The target is the limonene-1,2-epoxide hydrolase domain-containing protein from Actinomycetes.

Target sequence: MPVKTASDTTSDQHELRALEFFAAWGESFDAMCTPFNVLASEGVWDQRPIPKLTGPRQAMRFLRIAHRVLGLATIDVEILSIASNDDVVHTARIDRLRRADGTLIAAAPVAGVLTFDAGKITHWREYFDATGFLAQTVATSLTHPIRRLGGSLRP
Starting nanobody sequence: DVQLVESGGGLVQPGGSLRLSCAYSGSSSSINLVDWYRQAPGKERELVAGIPLDPYSDADSTNYADSVKGRFTISRDSAKNTVYLQMNSLKPEDTAVYYCNAFTKPGNRLSLYWGQGTQVTVSS

Predicted starting complex, target first:
């Protein structure tokens, strides 16, 4: 195991902040939407082909729409690798979008690049196979009864 | 599992000071970060300050929201399993419920733990 230094600790702080953000996605929908001060007010979340989202409020609005339309409740993130250089964190992960009952909406390998400034994310670029993601989402939606917020089906 | 208990909140005049405490217990050796968040009525919860718990951390490793820099200081006392938030020069806009949060990643399992919160009210 490599010996940590003060420089390694600073680099680890950006990585730990990114991991903490992903942990919130796996907790609950309320936790996913909790505003962390990690995204700057003019910070950009770029998930092409989705239009760019600027700031925490647009990001949370996007998630609320996904919740309403798809039943998105959690995103279970599996970290494949994470590394950082200066103020940039690079991630390779698998994001598994799930409904409240635990069923899968879609799973996507994602490469993410997060740029930090003054302890906040100013730019977050996501790379993933959007066509494959959409195809999965359609298929799982056609085979799953839609649940509404605030209620559950009984057996 | 990790348990967090906040204390030290109360009513204080503008310009006053308070020190919040976050006592952690349980499987606490795996804690990587401890953060303070706050939530004012009708607003979203926001990060106030954070401190890593690894042995190489120092004051340069702490993180603060812009609105509290220079007024709040986060610190830790590992012997007491406690993280502190020293809040000086308090303003009415600091009025909120303050929450302690712990992040762990033992075996690459990402987990967050929250305390119940402590009320801070800054008013004349």
């Amino acid at each position: 195991m490599p010996v940590k230094t003060a420089s390694d600790t600073t680099s680890d702080q950006h990585e730990l902040r990114a991991l903490e953000f992903f942990a919130a996605w796996g907790e609950s929908f309320d936790a996913m939407c909790t505003p962390f001060n990690v995204l700057a007010s003019e910070g950009v979340w770029d998930q092409r082909p989705i239009p760019k989202l600027t700031g925490p409020r647009q990001a949370m609005r996007f998630l609320r729409i996904a919740h309403r339309v798809l039943g998105l409740a959690t995103i279970d993130v599996e970290i494949l690798s994470i590394a950082s250089n200066d103020d940039v964190v690079h991630t390779a992960r698998i994001d598994r979008l799930r409904r409240a009952d635990g069923t899968l909406i879609a799973a996507a390998p994602v490469a993410g690049v997060l740029t930090f400034d003054a302890g906040k994310i100013t730019h977050w670029r996501e790379y993933f196979d959007a066509t494959g993601f959409l195809a999965q989402t359609v298929a799982t939606s056609l085979t799953h009864p839609i649940r509404r917020l605030g209620g559950s089906l009984r057996p | 599992d990790v348990q967090l208990v906040e204390s030290g909140g109360g009513l204080v005049q503008p310009g006053g000071s308070l020190r919040l405490s976050c006592a952690y217990s349980g499987s606490s050796s795996s804690i990587n970060l401890v953060d303070w968040y706050r939530q004012a009525p009708g607003k979203e919860r926001e990060l106030v300050a954070g401190i890593p718990l690894d042995p190489y951390s120092d004051a340069d490793s702490t993180n603060y929201a812009d609105s509290v820099k220079g007024r709040f200081t986060i610190s830790r006392d590992s012997a007491k399993n406690t993280v502190y938030l020293q809040m000086n020069s308090l303003k009415p806009e600091d009025t909120a419920v303050y929450y302690c949060n712990a992040f762990t990643k033992p075996g690459n399992r990402l987990s967050l733990y929250w305390g119940q919160g402590t009320q801070v009210t800054v008013s004349s």

Every structure and effect described here is computed by a structure prediction model, not measured, and real binding may differ.

The first variant carries L33I and P52I, counting residues sequentially along each chain. The binder bearing both mutations is predicted to stick to the target far better than the starting design, so it becomes the incumbent. Binder residue 33 sits in CDR1, where leucine touches L16 and R17 of the target; isoleucine keeps both and adds E20. Residue 52 is in CDR2, where proline meets only the target's Q13, while isoleucine also reaches R17. Elsewhere, the binder's Y37 gains contact with T34 and its S61 gains a hydrogen bond to Q13. The extra nonpolar contact probably helps, but the two mutations arrive together and can't be ranked.

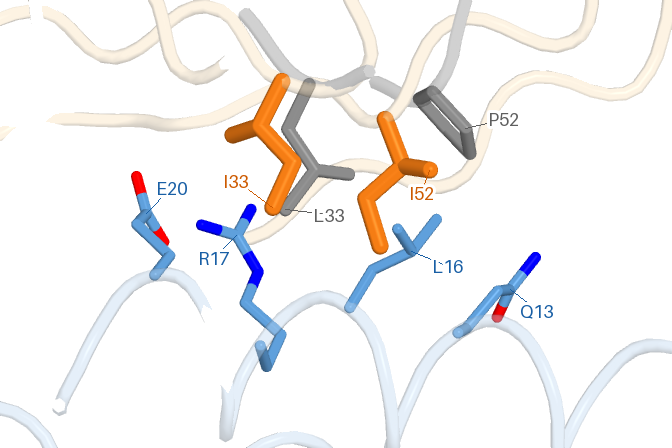
L33I and P52I beside target residues Q13, L16, R17 and E20, with the old side chains in gray, the new ones in orange and the target's residues in blue. Only one of the repeated predictions is pictured each time, with dashes for its possible hydrogen bonds; the text goes by what most predictions agree on, which may be fewer bonds.

The next variant combines D35V and F103Y. So, the D35V, F103Y variant versus the incumbent: it is predicted to bind far weaker, and the incumbent stays. In the incumbent, D35 of CDR1 forms a salt bridge with the target's R17, despite having the like-charged E20 close by. F103, in CDR3, lies against L19, E20 and A23. The variant's placement on the target is too uncertain to read new contacts from. Valine has no charge to offer R17, which may be part of the problem, though F103Y could contribute too.

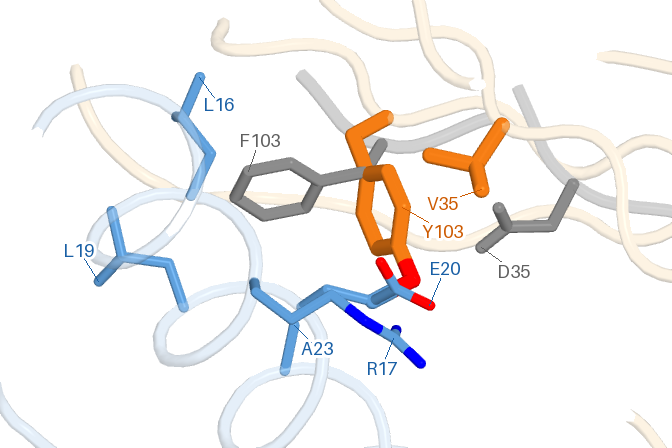
D35V and F103Y, with target residues L16, R17, L19, E20 and A23.

Now I33V and F103W go into the incumbent. Versus the incumbent, this pair is predicted to bind far worse, and it is not carried forward. I33 had touched the target's L16, R17 and E20, and F103 had covered L19, E20 and A23. Again the model can't settle on a trustworthy placement, so the fate of those contacts is unknown. Valine is slightly smaller than isoleucine and tryptophan is bulkier than phenylalanine; either change in size could upset the fit, and this variant doesn't separate them.

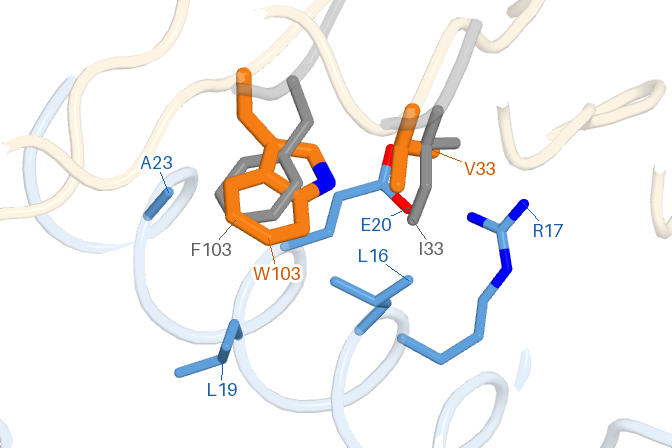
I33V and F103W, with target residues L16, R17, L19, E20 and A23.

Another variant has N32K in CDR1 and S57G in CDR2. Introducing N32K and S57G into the binder is predicted to raise its affinity for the target, and the variant becomes the new incumbent. Asparagine at 32 touches the target's L16, and lysine does the same. Residue 57 has no lasting contact with the target as either serine or glycine. Meanwhile the binder's K105 loses its contact with L16. The contacts therefore don't explain the predicted improvement, and neither mutation can be given the credit.

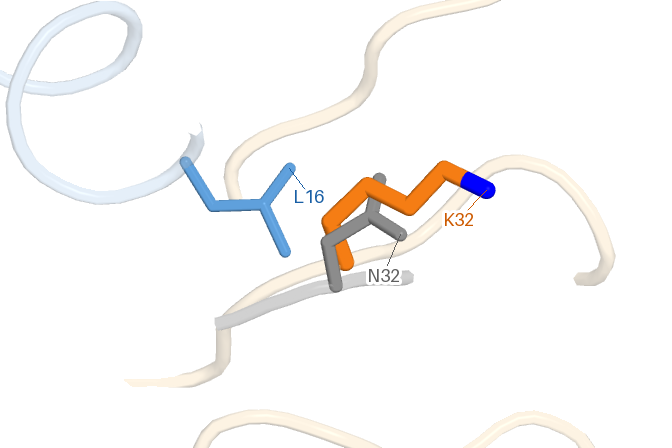
N32K beside target residue L16.

The variant that follows brings I51T in CDR2 together with K105N and L110V in CDR3. The binder bearing these three mutations is predicted to stick to the target worse than the incumbent, which stays in place. Residue 51 only brushes the target's R17, before and after. K105 rests on L19, whereas asparagine there merely grazes it. L110 also touches L19, and valine in its place keeps that contact and adds A23. The shorter, uncharged asparagine may be a cost, since it loses most of its contact, but the other two mutations can't be cleared.

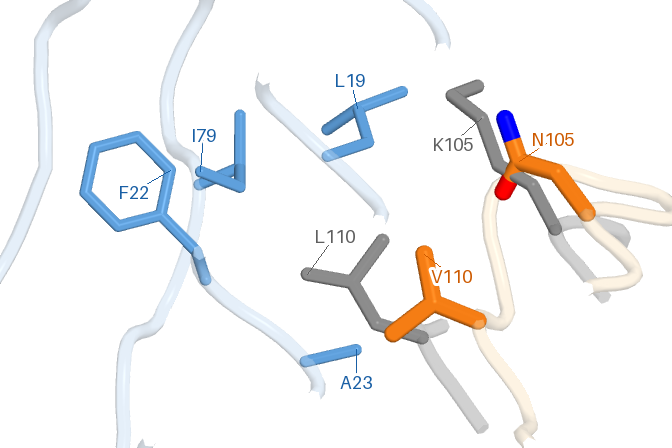
K105N and L110V, with target residues L19, F22, A23 and I79.

Next come I51L and L112K. So, the I51L, L112K variant versus the incumbent: it is predicted to bind weaker, and the incumbent remains. Leucine at 51 grazes the target's R17 just as isoleucine did. At 112, in CDR3, leucine lies against A23, A24 and E27. Lysine keeps all three, touches E20 as well and forms a salt bridge with it. A gain in contacts thus accompanies a predicted loss in binding. One possible reason is that a charged group is poorly suited to a spot lined by two alanines, even with an acid in reach.

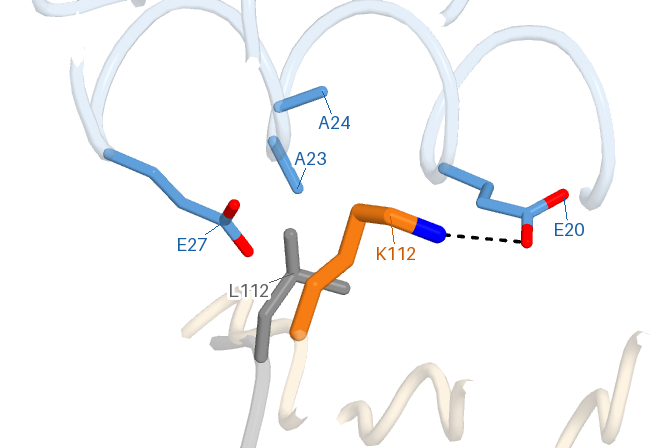
L112K, with target residues E20, A23, A24 and E27.

A variant with four mutations follows: I33D in CDR1, and N101V, F103L and L112F in CDR3. Versus the incumbent, the combination is predicted to bind far worse, and it is set aside. In the incumbent, I33 touches the target's L16, R17 and E20; N101 grazes E20; F103 covers L19, E20 and A23; and L112 meets A23, A24 and E27. No reliable placement emerges for the variant, so none of these contacts can be followed. Aspartate at 33 would bring a negative charge near the negative E20, a plausible penalty, but with four mutations the blame can't be assigned.

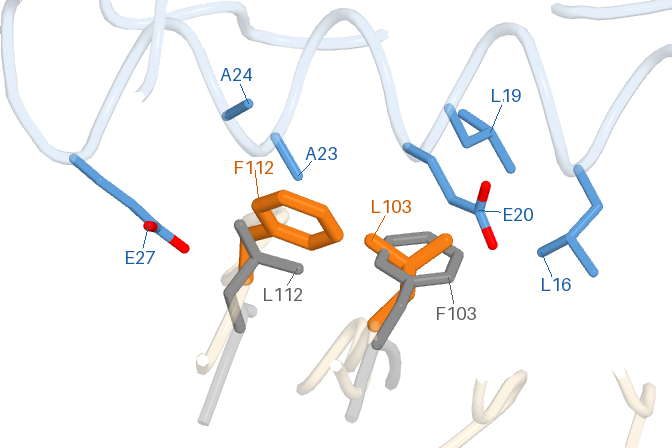
F103L and L112F, with target residues L16, L19, E20, A23, A24 and E27.

The next variant pairs I33L with N101R. Introducing I33L and N101R into the binder is predicted to lower its affinity for the target, so the incumbent holds. Leucine at 33 still touches the target's R17 and E20 but no longer L16. At 101, asparagine only grazes E20, while arginine forms a salt bridge with it. The new charge pair evidently doesn't bring a net gain in the prediction; the lost contact with L16 may be one reason.

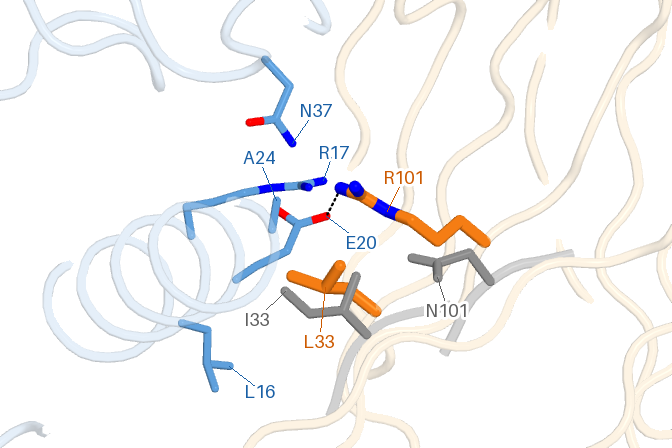
I33L and N101R, with target residues L16, R17, E20, A24 and N37.

I33S and F103D are tried together next. The binder bearing I33S and F103D is predicted to stick to the target far worse than the incumbent, and neither mutation is kept. Both replace a nonpolar side chain with a smaller, polar one. I33 had contacted the target's L16, R17 and E20, and F103 had contacted L19, E20 and A23; the variant's own placement is too doubtful to describe. Aspartate at 103 would put a negative charge where phenylalanine had met E20, so repulsion may contribute, alongside whatever serine costs at 33.

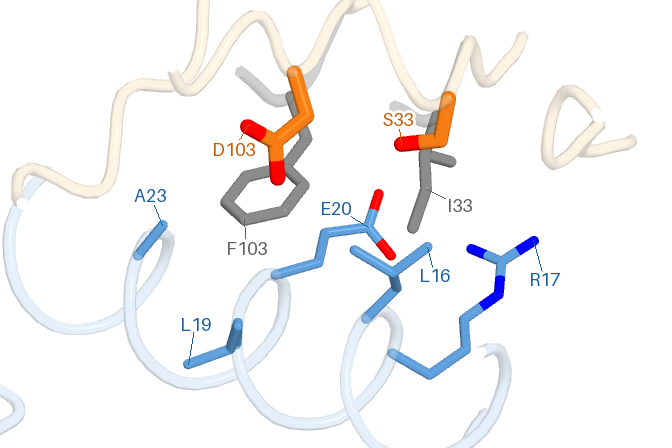
I33S and F103D, laid onto the earlier design's pose, with target residues L16, R17, L19, E20 and A23.

In the following variant, K32N and I52P restore the starting residues at two positions, and T104R is new in CDR3. So, the K32N, I52P, T104R variant versus the incumbent: it is predicted to bind far weaker, and the incumbent stays. Residue 32 touches the target's L16 either way. Proline at 52 keeps Q13 but gives up R17. Residue 104 has no lasting contact as threonine or arginine. Elsewhere, the binder's N63 loses a hydrogen bond to R17, while L110 gains contact with F22. The reduced contact with R17 may matter, though the three mutations can't be separated.

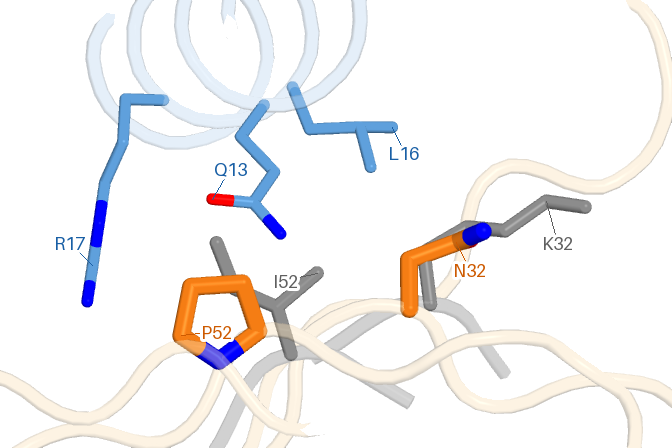
K32N and I52P, with target residues Q13, L16 and R17.

Next, D58Y in CDR2 joins K105R, P106E and L110T in CDR3. Versus the incumbent, this variant is predicted to bind better, and it becomes the new incumbent. Lysine at 105 touches the target's L19; arginine keeps that contact and adds a salt bridge with E15. Threonine at 110 only grazes L19 and A23, less than leucine's contact with L19. Residues 58 and 106 show no steady contact before or after. The new pairing of opposite charges at 105 is the likeliest visible reason, but the other mutations may share in the predicted gain.

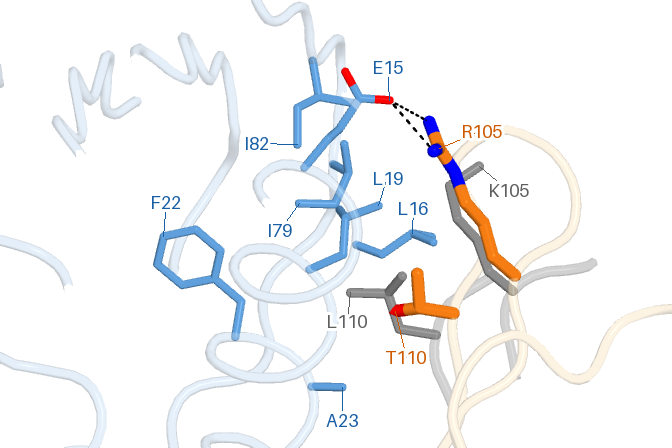
K105R and L110T, with target residues E15, L16, L19, F22, A23, I79 and I82.

Another variant has four mutations: D35G in CDR1, and F103Y, N108K and L112D in CDR3. Introducing them into the binder is predicted to lower its affinity for the target by a large margin, and the incumbent is kept. D35 had its salt bridge with the target's R17, F103 its contacts with L19, E20 and A23, N108 its contact with I79, and L112 its place against A23, A24 and E27. The variant can't be positioned with confidence, so what replaces these is unknown. Aspartate at 112 would bring a negative charge near E27, which may hurt, but no single mutation is isolated.

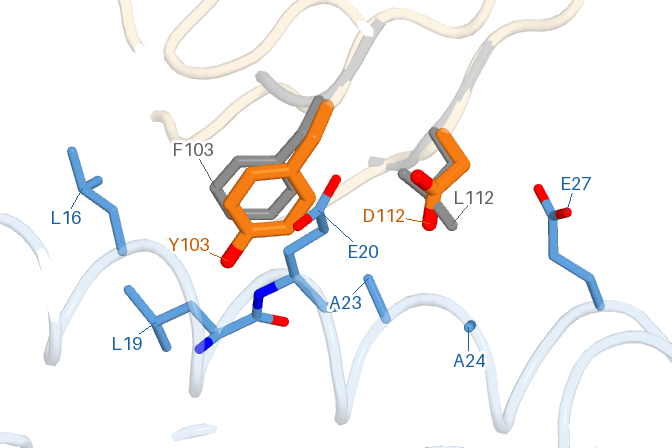
F103Y and L112D, laid onto the earlier design's pose, with target residues L16, L19, E20, A23, A24 and E27.

D35L in CDR1 and I51F in CDR2 make up the next variant. The binder bearing D35L and I51F is predicted to stick to the target far worse than the incumbent, which stays. D35 is salt-bridged to the target's R17, whereas I51 only grazes that same residue. The variant has no dependable placement. Leucine can't replace aspartate's charge, so the loss of the pairing with R17 is a reasonable suspect, although the bulkier phenylalanine at 51 may also play a part.

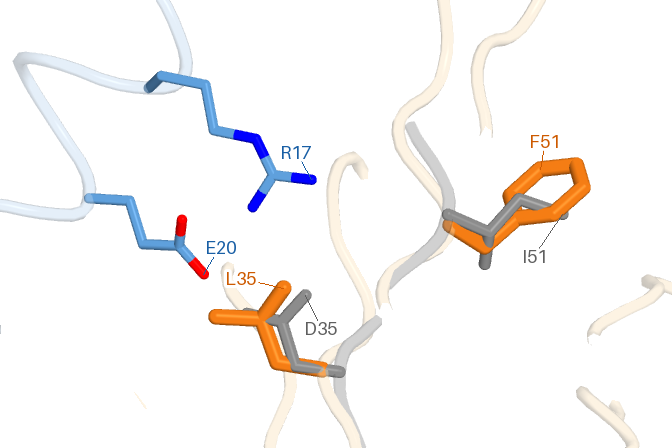
D35L and I51F, laid onto the earlier design's pose, with target residues R17 and E20.

D35G now appears with F103I. So, the D35G, F103I variant versus the incumbent: it is predicted to bind far weaker, and it is dropped. Glycine has no side chain to pair with the target's R17. Isoleucine is nonpolar like phenylalanine but lacks the aromatic ring that had covered L19, E20 and A23. Either loss could matter; with the placement uncertain, the prediction doesn't say which weighs more.

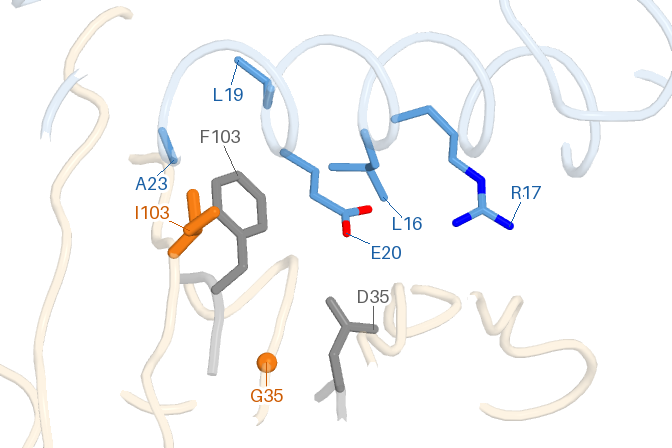
D35G and F103I, with target residues L16, R17, L19, E20 and A23.

The next variant changes two CDR3 residues, F103Y and R105Q. Versus the incumbent, it is predicted to bind worse, and the incumbent remains. Tyrosine at 103 keeps phenylalanine's contacts with the target's L19, E20 and A23. Glutamine at 105 loses the salt bridge with E15 and only grazes L16 and L19. Around them, the binder's W114 gains contact with T34 and its L112 loses A23. Glutamine is uncharged and can't pair with E15 as arginine does, which may explain much of the predicted drop, though tyrosine isn't ruled out.

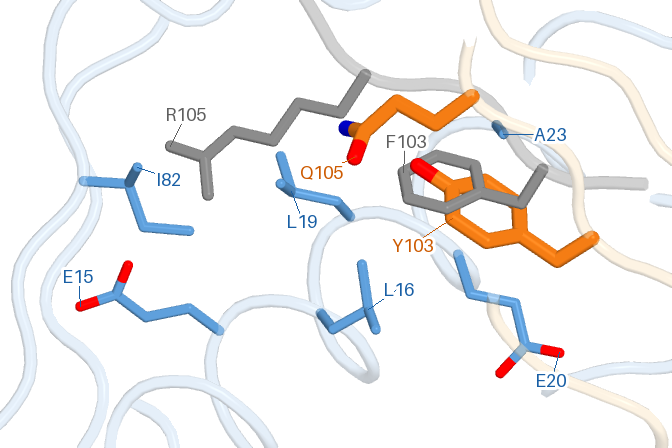
F103Y and R105Q, with target residues E15, L16, L19, E20, A23 and I82.

L53F and D54V, both in CDR2, are then combined with N108L in CDR3. Introducing them into the binder is predicted to raise its affinity for the target, and the variant becomes the incumbent. Residue 53 has no steady contact before or after. Aspartate at 54 has none either, but valine there touches the target's T9 and Q13. At 108, asparagine meets I79, and leucine meets both I79 and L80. Elsewhere, the binder's L47 gains N37 and R105 gains L16, while F103 loses A23. Nonpolar leucine likely suits the nonpolar I79 and L80, but its share of the predicted gain can't be separated from that of the CDR2 mutations.

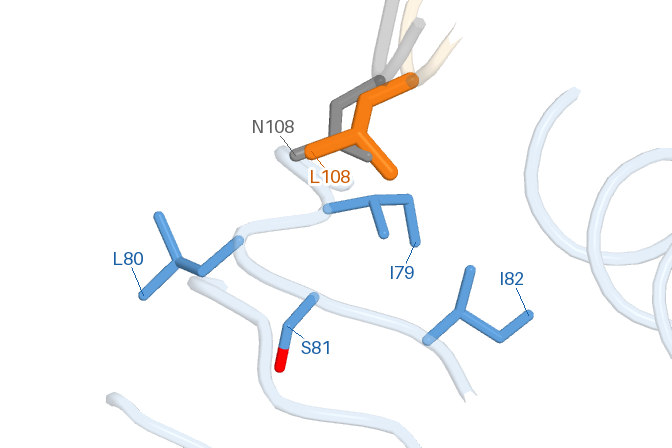
N108L, with target residues I79, L80, S81 and I82.

This last incumbent is the best design overall, with a confidently predicted interface and far better predicted binding than the starting design.

Final nanobody sequence: DVQLVESGGGLVQPGGSLRLSCAYSGSSSSIKIVDWYRQAPGKERELVAGIIFVPYGYADSTNYADSVKGRFTISRDSAKNTVYLQMNSLKPEDTAVYYCNAFTREGLRTSLYWGQGTQVTVSS

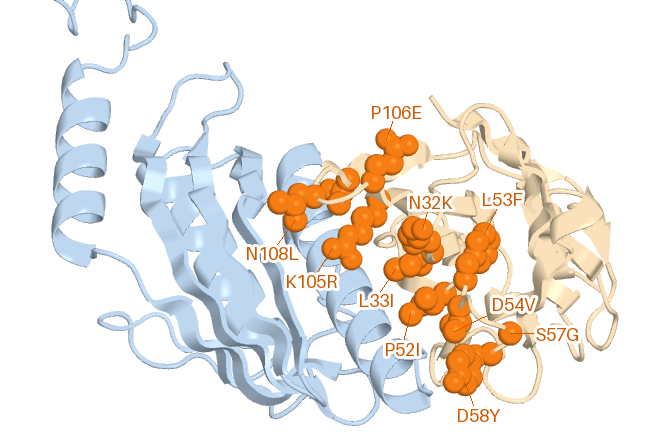
The whole final complex, with the target in pale blue, the binder in pale orange and the side chains that differ from the start as orange spheres.

What the predictions favor for this target is a binder that matches both the nonpolar and the charged parts of its helical surface. At position 33, isoleucine suits L16, R17 and E20; valine, leucine, serine and aspartate all appear in variants predicted to bind less well. At 35, aspartate pairs with R17, and every variant replacing it with valine, leucine or glycine is predicted to be far weaker. At 103, phenylalanine is the safest choice beside L19 and E20: even tyrosine, which can keep its contacts, has appeared only in variants with worse predicted binding. At 112, leucine fits against A23, A24 and E27, while lysine, phenylalanine and aspartate all come with predicted losses.

Position 105 favors a long, positively charged side chain, with arginine reaching E15; asparagine and glutamine both accompany weaker predicted binding. Nonpolar side chains look useful at 52, 54 and 108, facing Q13 and R17, T9 and Q13, and I79 and L80 respectively. In the final design, Y58 also hydrogen-bonds to the backbone of the target's K4 and A6. Position 110 seems more tolerant, since threonine there is compatible with a predicted gain.

The things to avoid are losing the charge at 35, placing negative charge near E20 or E27 without a positive partner, and assuming that an added salt bridge always helps: those gained by L112K and N101R both came with weaker predicted binding. These lessons remain tentative, because every variant combined several mutations and none was tested alone.